The binder covers a patch of Staphylococcus aureus glycerol-3-phosphate cytidylyltransferase where tryptophans and phenylalanines lie among lysines and acidic residues.

The target sequence: MKRVITYGTYDLLHYGHIELLRRAREMGDYLIVALSTDEFNQIKHKKSYYDYEQRKMMLESIRYVDLVIPEKGWGQKEDDVEKFDVDVFVMGHDWEGEFDFLKDKCEVIYLKRTEGISTTKIKQELYGKDAK

The starting minibinder, 72 residues long: MTMIELMEAMKEAMKTKNKEALRALIKEYLKNGYLLETILEGLARQVSEKDQEAALDFIFEAEDEFEEEEAQ

A model of the two together, with the target as the first chain:
């Protein structure tokens, strides 16, 4: 079993969240999402519309997500990688380099938005139709 | 400065407790449109656990100052 982990708040789920989760799931056989608790978000000065339990329920409804665990604080990532025998650690590209210290334990990947897929759809909507 | 250069400079300033440098670097990071969230864990890791709350308070004060300056 190849286990993948990713982290985030996942509030107000949208297409970009789903696409990230789909791409993360494709890197292995089992996707773990470590979901920021309300208390940890408060420490980060981050507000969410949905509370932790609501965000967890929404994530658990997504077919790409196999397990949701809480993210309660800084430094948890090393422990999670060891505890869950993680093979691939995935974050969005805005985090580039920040988790490279994990590379001695697992593969670390920073995902960019796939410009060709999204850009192509936007261009088709803007330029490929008679009615703009 | 590039995003990576700014991030590394902020970590060094945090580690050496250079508050003046850190404040200026945070403001430059924000001025370039970068998300503060992406550097918070990296900055927190530069100080002991007992010092993390004060460090975060300082970081958020710098953000507040930046936003006030931009609103004027």
């Amino acid at each position: 079993m190849k286990r993948v982990i990713t982290y985030g708040t996942y509030d107000l789920l949208h297409y970009g969240h789903i696409e990230l989760l789909r791409r993360a799931r494709e890197m292995g056989d089992y996707l773990i999402v470590a979901l920021s608790t309300d208390e940890f978000n408060q420490i980060k000065h981050k507000k969410s519309y949905y509370d932790y339990e609501q965000r967890k329920m929404m994530l658990e409804s997504i077919r790409y997500v196999d397990l949701v665990i809480p993210e309660k604080g800084w430094g948890q990532k090393e422990d999670d990688v060891e505890k869950f025998d993680v093979d691939v650690f995935v974050m969005g590209h805005d985090w580039e380099g920040e988790f490279d210290f994990l590379k001695d334990k697992c593969e670390v990947i920073y995902l960019k938005r796939t410009e060709g897929i999204s850009t192509t759809k936007i261009k088709q909507e803007l330029y490929g139709k008679d009615a703009k | 400065m590039t995003m990576i250069e700014l991030m590394e400079a902020m970590k060094e300033a945090m580690k050496t407790k250079n508050k003046e440098a850190l404040r200026a670097l945070i403001k430059e990071y924000l001025k370039n449109g970068y998300l503060l969230e992406t550097i918070l864990e990296g900055l927190a890791r530069q100080v002991s656990e007992k010092d993390q709350e004060a460090a975060l308070d300082f970081i958020f004060e710098a953000e507040d100052e930046f936003e006030e300056e931009e609103a004027q």

Every structure here comes from a model, and every effect on binding is computed rather than measured. Each round mutates the working design, the best binder so far.

Problem: Do threonine 38 to valine and glutamate 41 to phenylalanine, in helix 3, make predicted binding less effective?

Solution: No, it is about equally effective, and the starting design stays. Originally, Thr38 touches target Asp94 and Trp95, while Glu41 pairs with target Lys77. The variant cannot be placed reliably, so contacts cannot explain the tie.

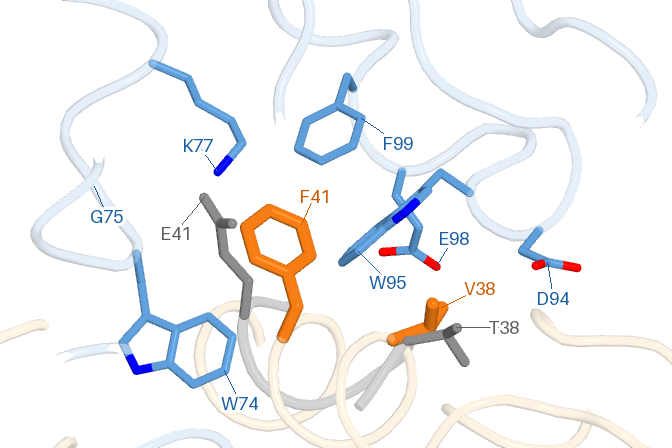
Binder Val38 and Phe41 are shown with target Trp74, Lys77 and Trp95, with old side chains gray, new ones orange and target residues blue. In every panel, a dashed line is a polar contact in that particular model; a bond that most other predictions lack is treated as absent in the text.

Problem: Does modelled binding survive isoleucine 4 to valine, in helix 1, intact?

Solution: Yes, and the prediction improves greatly, making this the working design. Ile4 has no steady contact, whereas Val4 rests against target Glu96. Binder Met3 and Leu35 also reach target Asp94, though some other contacts disappear. The smaller side chain may let helix 1 settle closer.

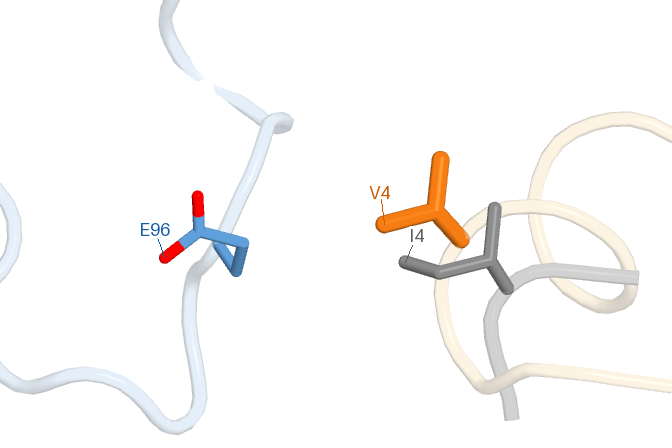
Binder Val4 is shown with target Glu96.

Problem: Following glutamate 41 to phenylalanine alone, how does the binder compare with the working design?

Solution: It is predicted to bind far worse, with no dependable placement. Glu41 lies against target Trp74, Trp95 and Phe99 and forms a salt bridge with Lys77. A bulky, uncharged ring cannot supply that bridge and may crowd the site.

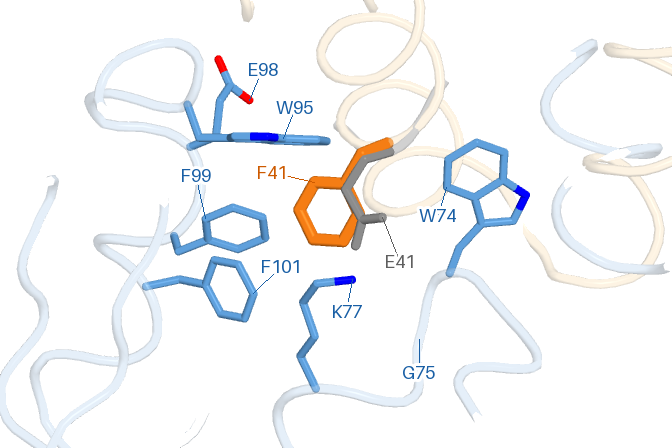
Binder Phe41 is shown with target Trp74, Lys77 and Phe99.

Problem: Can you tell me whether glutamate 41 to phenylalanine plus aspartate 64 to glutamate loses or gains predicted affinity?

Solution: Predicted affinity falls sharply, and the binder's position is uncertain. Its Asp64, in helix 4, has no steady contact, and Phe41 alone already produces such a loss.

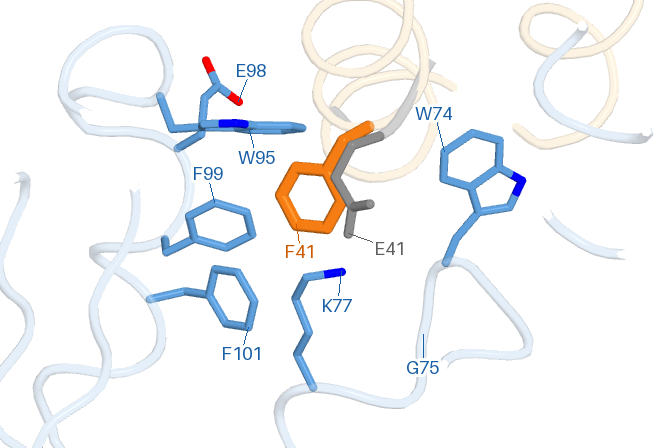
Binder Phe41 is shown with target Trp74, Lys77 and Trp95.

Problem: Do methionine 3 to lysine and threonine 38 to isoleucine weaken computed binding?

Solution: No, it is computed to be about equal, and neither is kept. In helix 1, Lys3 trades methionine's contact with target Glu96 for a salt bridge and backbone hydrogen bond to Asp94. Binder Ile38 extends beyond target Trp95 to Asp94 and Glu98, but binder Val4 loses its contact, perhaps offsetting these gains.

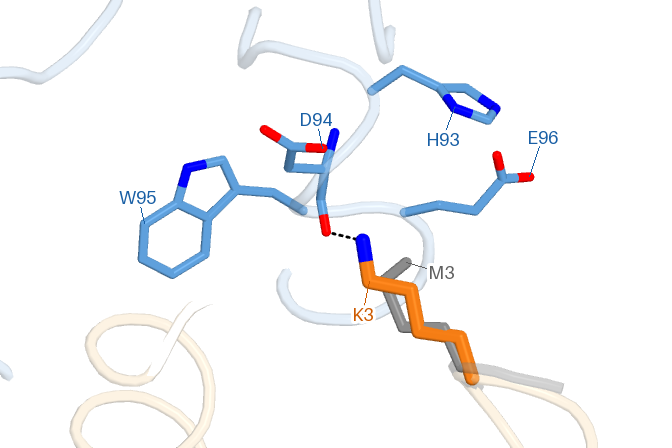
Binder Lys3 is shown with target Asp94 and Glu96.

Problem: Does predicted binding withstand alanine 44 to phenylalanine and phenylalanine 60 to histidine?

Solution: No, the prediction weakens greatly, leaving no trustworthy arrangement. Ala44 in helix 3 sits against target Trp74, and Phe60 in helix 4 against target Lys44 and His45. Crowding at the first, added polarity at the second, or both could be responsible.

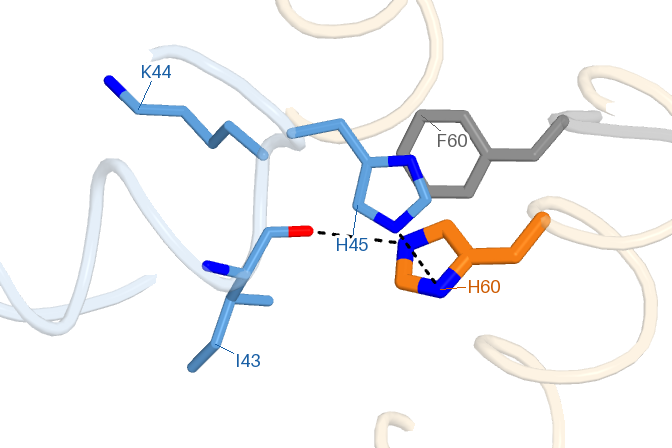
Binder His60 is shown with target Lys44 and His45.

Problem: After lysine 11 to glutamate, threonine 38 to valine and glutamate 41 to phenylalanine, how does the binder compare?

Solution: It is expected to bind far worse and cannot be placed confidently. It gives up the charges that pair with target Glu98 and Lys77. The first round's tie with Phe41 may simply reflect a weaker reference.

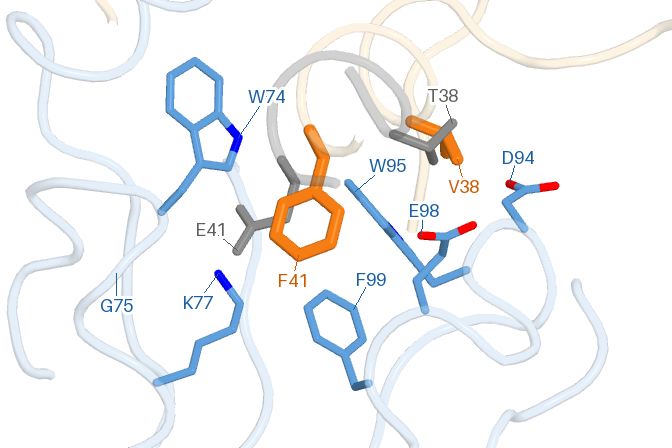
Binder Val38 and Phe41 are shown with target Lys77, Trp95 and Glu98.

Problem: Would you say methionine 3 to arginine, tyrosine 34 to glycine and threonine 38 to valine lose or gain modelled affinity?

Solution: Modelled affinity rises slightly, and all three are carried forward. Arg3 replaces methionine's packing with a salt bridge to target Asp94. Binder Val38 touches target Trp95 as threonine does, and loop position 34 still has no steady contact. The bridge may help, but no mutation is isolated.

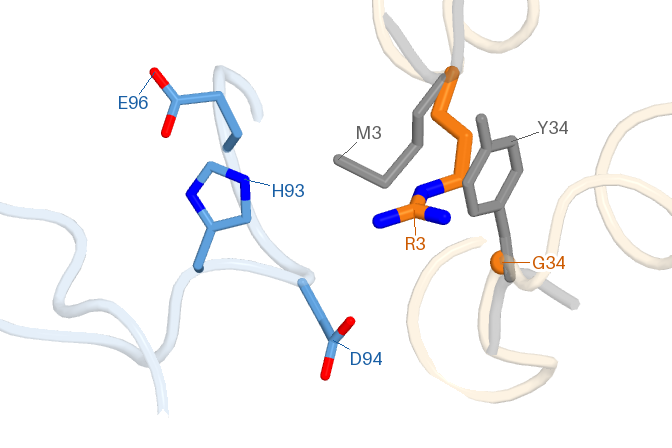
Binder Arg3 and Gly34 are shown with target Asp94 and Glu96.

Problem: Do lysine 11 to glutamate and glutamine 52 to histidine render predicted binding less effective?

Solution: Yes, the prediction is worse. In helix 1, Glu11 turns a salt bridge with target Glu98 into a meeting of negative charges, the likely cause. In helix 4, His52 meets target Trp74 more fully than glutamine, while binder Leu56 loses that ring.

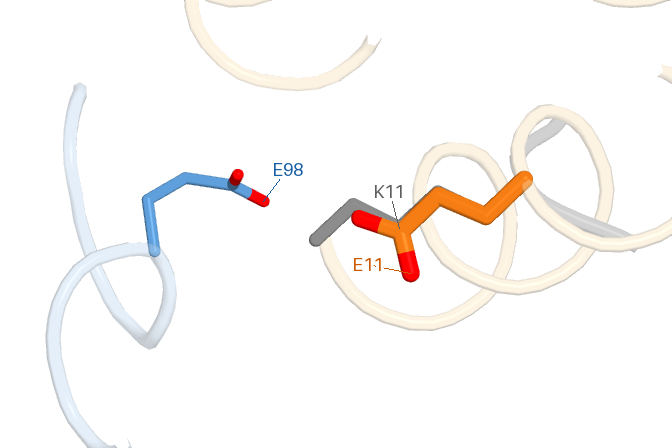
Binder Glu11 is shown with target Glu98.

Problem: Does computed binding survive glutamate 41 to tyrosine and arginine 45 to glutamine?

Solution: No, computed binding drops steeply, with no reliable placement. Arg45, in helix 3, holds target Glu98 by side chain and backbone and leans on Phe101. Neutralizing both binder positions removes their salt bridges, which probably matters, though their shares cannot be separated.

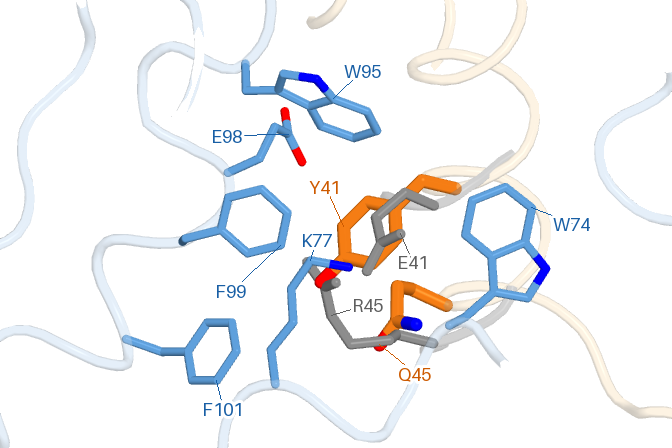
Binder Tyr41 and Gln45 are shown with target Lys77, Glu98 and Phe101.

Problem: Following arginine 3 to lysine, leucine 35 to glutamate and valine 38 to threonine, how does the binder fare?

Solution: It is predicted to bind far worse, and its position is unresolved. Lys3 and Thr38 are tolerated in earlier binders, so suspicion falls on loop residue Glu35, which puts negative charge where leucine touches target Asp94.

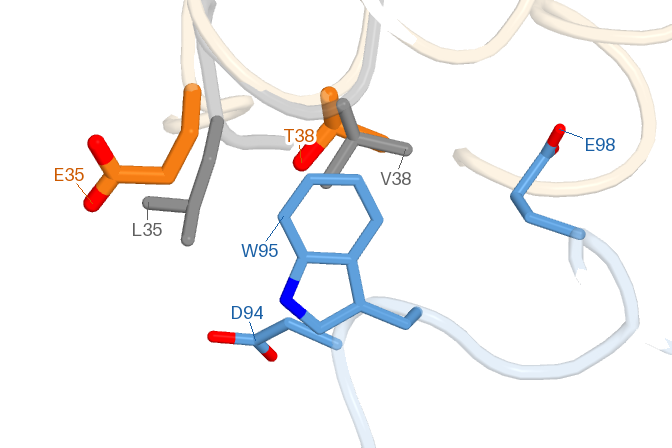
Binder Glu35 and Thr38 are shown with target Asp94 and Trp95.

Problem: Can anyone say whether methionine 7 to arginine, arginine 45 to lysine and glutamine 52 to valine lose or gain expected affinity?

Solution: Expected affinity hardly moves, so the working design stands. Arg7 adds a salt bridge to target Glu98 and backbone hydrogen bonds, but binder Arg3 loses its bridge, and Lys45 switches from target Glu98 to Glu78. These changes may cancel. Val52, like glutamine, only grazes target Trp74.

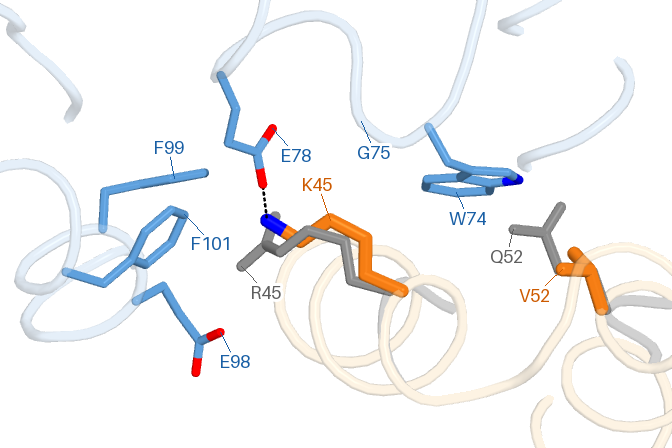
Binder Lys45 and Val52 are shown with target Trp74, Glu78 and Glu98.

Problem: Do glutamine 52 to histidine and alanine 55 to valine, in helix 4, impair modelled binding?

Solution: No, modelled binding improves, and both are kept. His52 lies against target Trp74, which glutamine only brushes, while binder position 55 has no steady contact either way. Packing between rings may help, but the gain belongs to the pair.

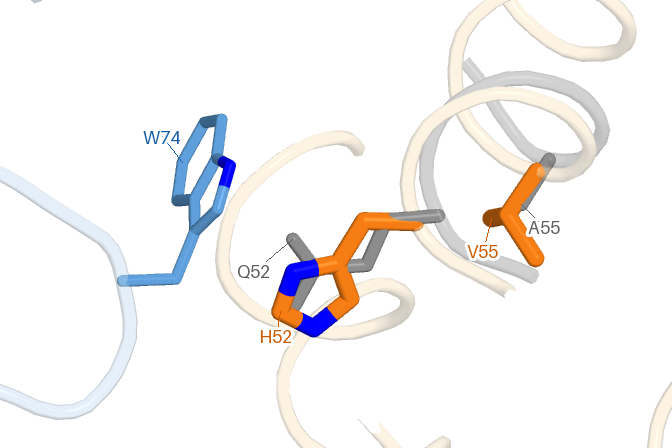
Binder His52 and Val55 are shown with target Trp74.

Problem: Does predicted binding survive alanine 24 to valine, glutamine 46 to alanine and histidine 52 to glutamine intact?

Solution: Yes, the prediction is about the same, and the working design stays. Positions 24 and 46, in helices 2 and 3, have no steady contacts. Gln52 now also rests on target Trp74, suggesting histidine is not essential.

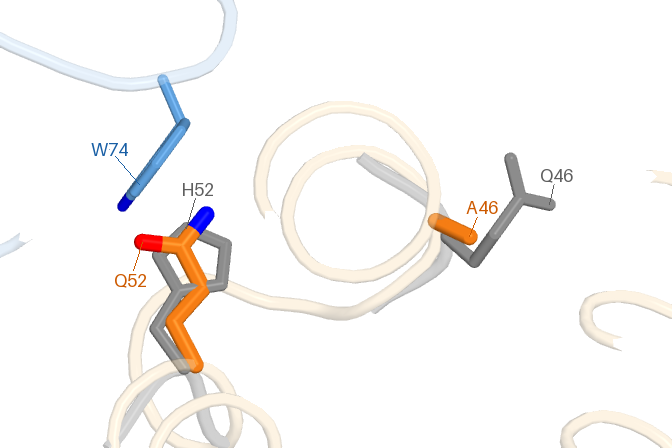
Binder Ala46 and Gln52 are shown with target Trp74.

Problem: With methionine 14 to leucine, valine 38 to isoleucine and histidine 52 to glutamine, how does the binder compare?

Solution: It is predicted to bind comparably, and nothing is kept. Position 14 stays off the interface, Ile38 touches target Asp94 as well as Trp95, and binder Gln52 preserves the contact with target Trp74.

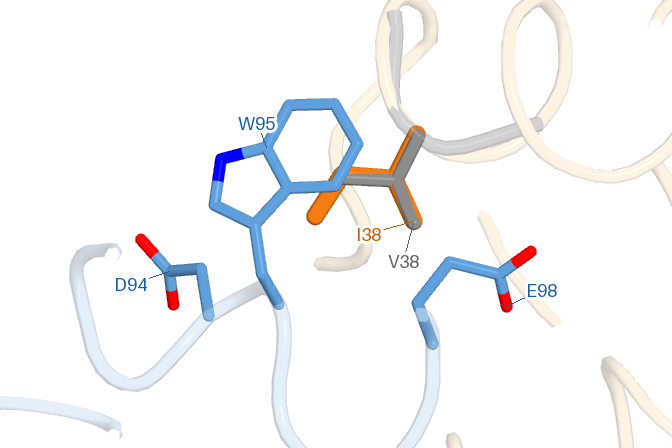
Binder Ile38 is shown with target Asp94 and Trp95.

Problem: Could you tell me whether methionine 7 to tyrosine and glycine 42 to tyrosine lose or gain computed affinity?

Solution: Computed affinity falls. Both tyrosines pack against target Glu98, previously only grazed from these positions, and add hydrogen bonds. However, binder Val4 loses target Glu96 and binder Lys11 loses its salt bridge, so the rings may displace more useful contacts.

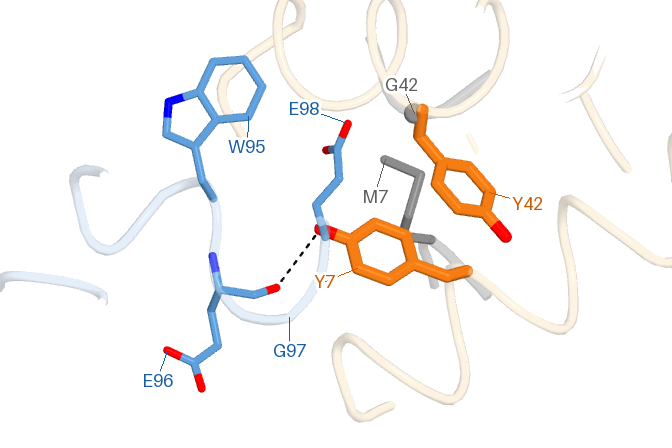
Binder Tyr7 and Tyr42 are shown with target Glu96, Gly97 and Glu98.

Problem: Does glutamate 41 to methionine make predicted binding less effective?

Solution: Yes, the prediction worsens. Met41 keeps target Trp74 and Trp95 and avoids the like charge of Glu71, but loses Lys77 and Phe99. Binder Arg45 also releases target Glu98, and binder His52 leaves target Trp74. Despite a new bridge from binder Glu67 to target Lys132, the charge at 41 seems worth keeping.

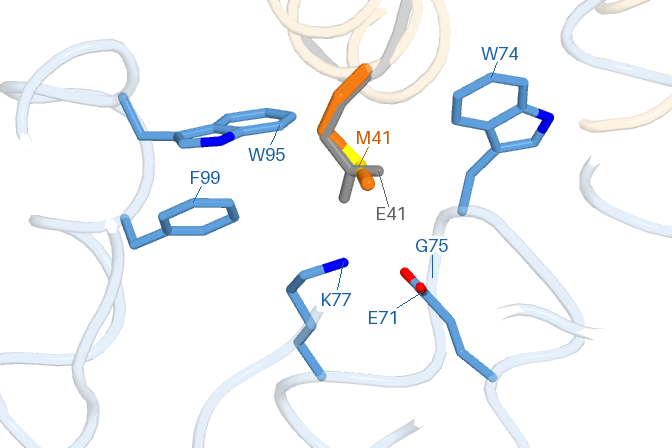
Binder Met41 is shown with target Glu71, Trp74, Lys77 and Trp95.

The best design overall carries Arg3, Val4, Gly34, Val38, His52 and Val55. It is predicted to bind far better than the start, with a confidently modelled interface.

Its sequence: MTRVELMEAMKEAMKTKNKEALRALIKEYLKNGGLLEVILEGLARQVSEKDHEAVLDFIFEAEDEFEEEEAQ

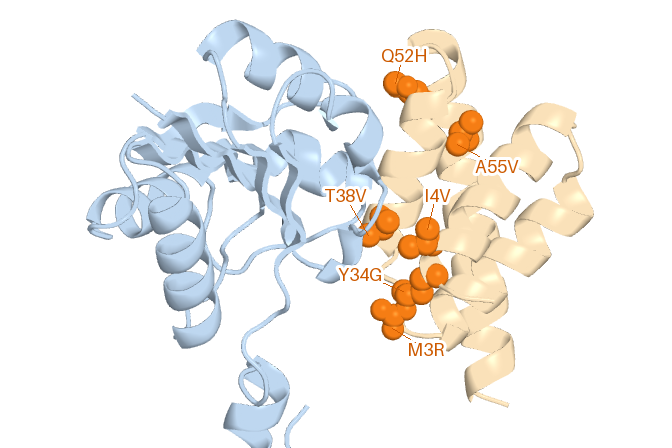
The whole final complex is shown with the target pale blue, the binder pale orange and mutated side chains as orange spheres.

What does this target want? The predictions favor matched charges around an aromatic center. Binder Glu37 pairs with target Lys44 and Lys46, and binder Glu41 with target Lys77, while positive side chains at binder positions 3, 11 and 45 meet target Asp94 and Glu98.

For packing, they favor valine over isoleucine at binder position 4 and accept threonine, valine or isoleucine at 38, against target Trp95. Binder Leu40, Ala44, Leu56 and histidine or glutamine at 52 cover target Trp74, and binder Phe60 covers target Lys44 and His45.

They disfavor replacing binder Glu41 with an aromatic residue or methionine. Less certainly, since these mutations come in combinations, they also disfavor acids at binder positions 11 and 35, large rings at 7, 42 and 44, and histidine at 60.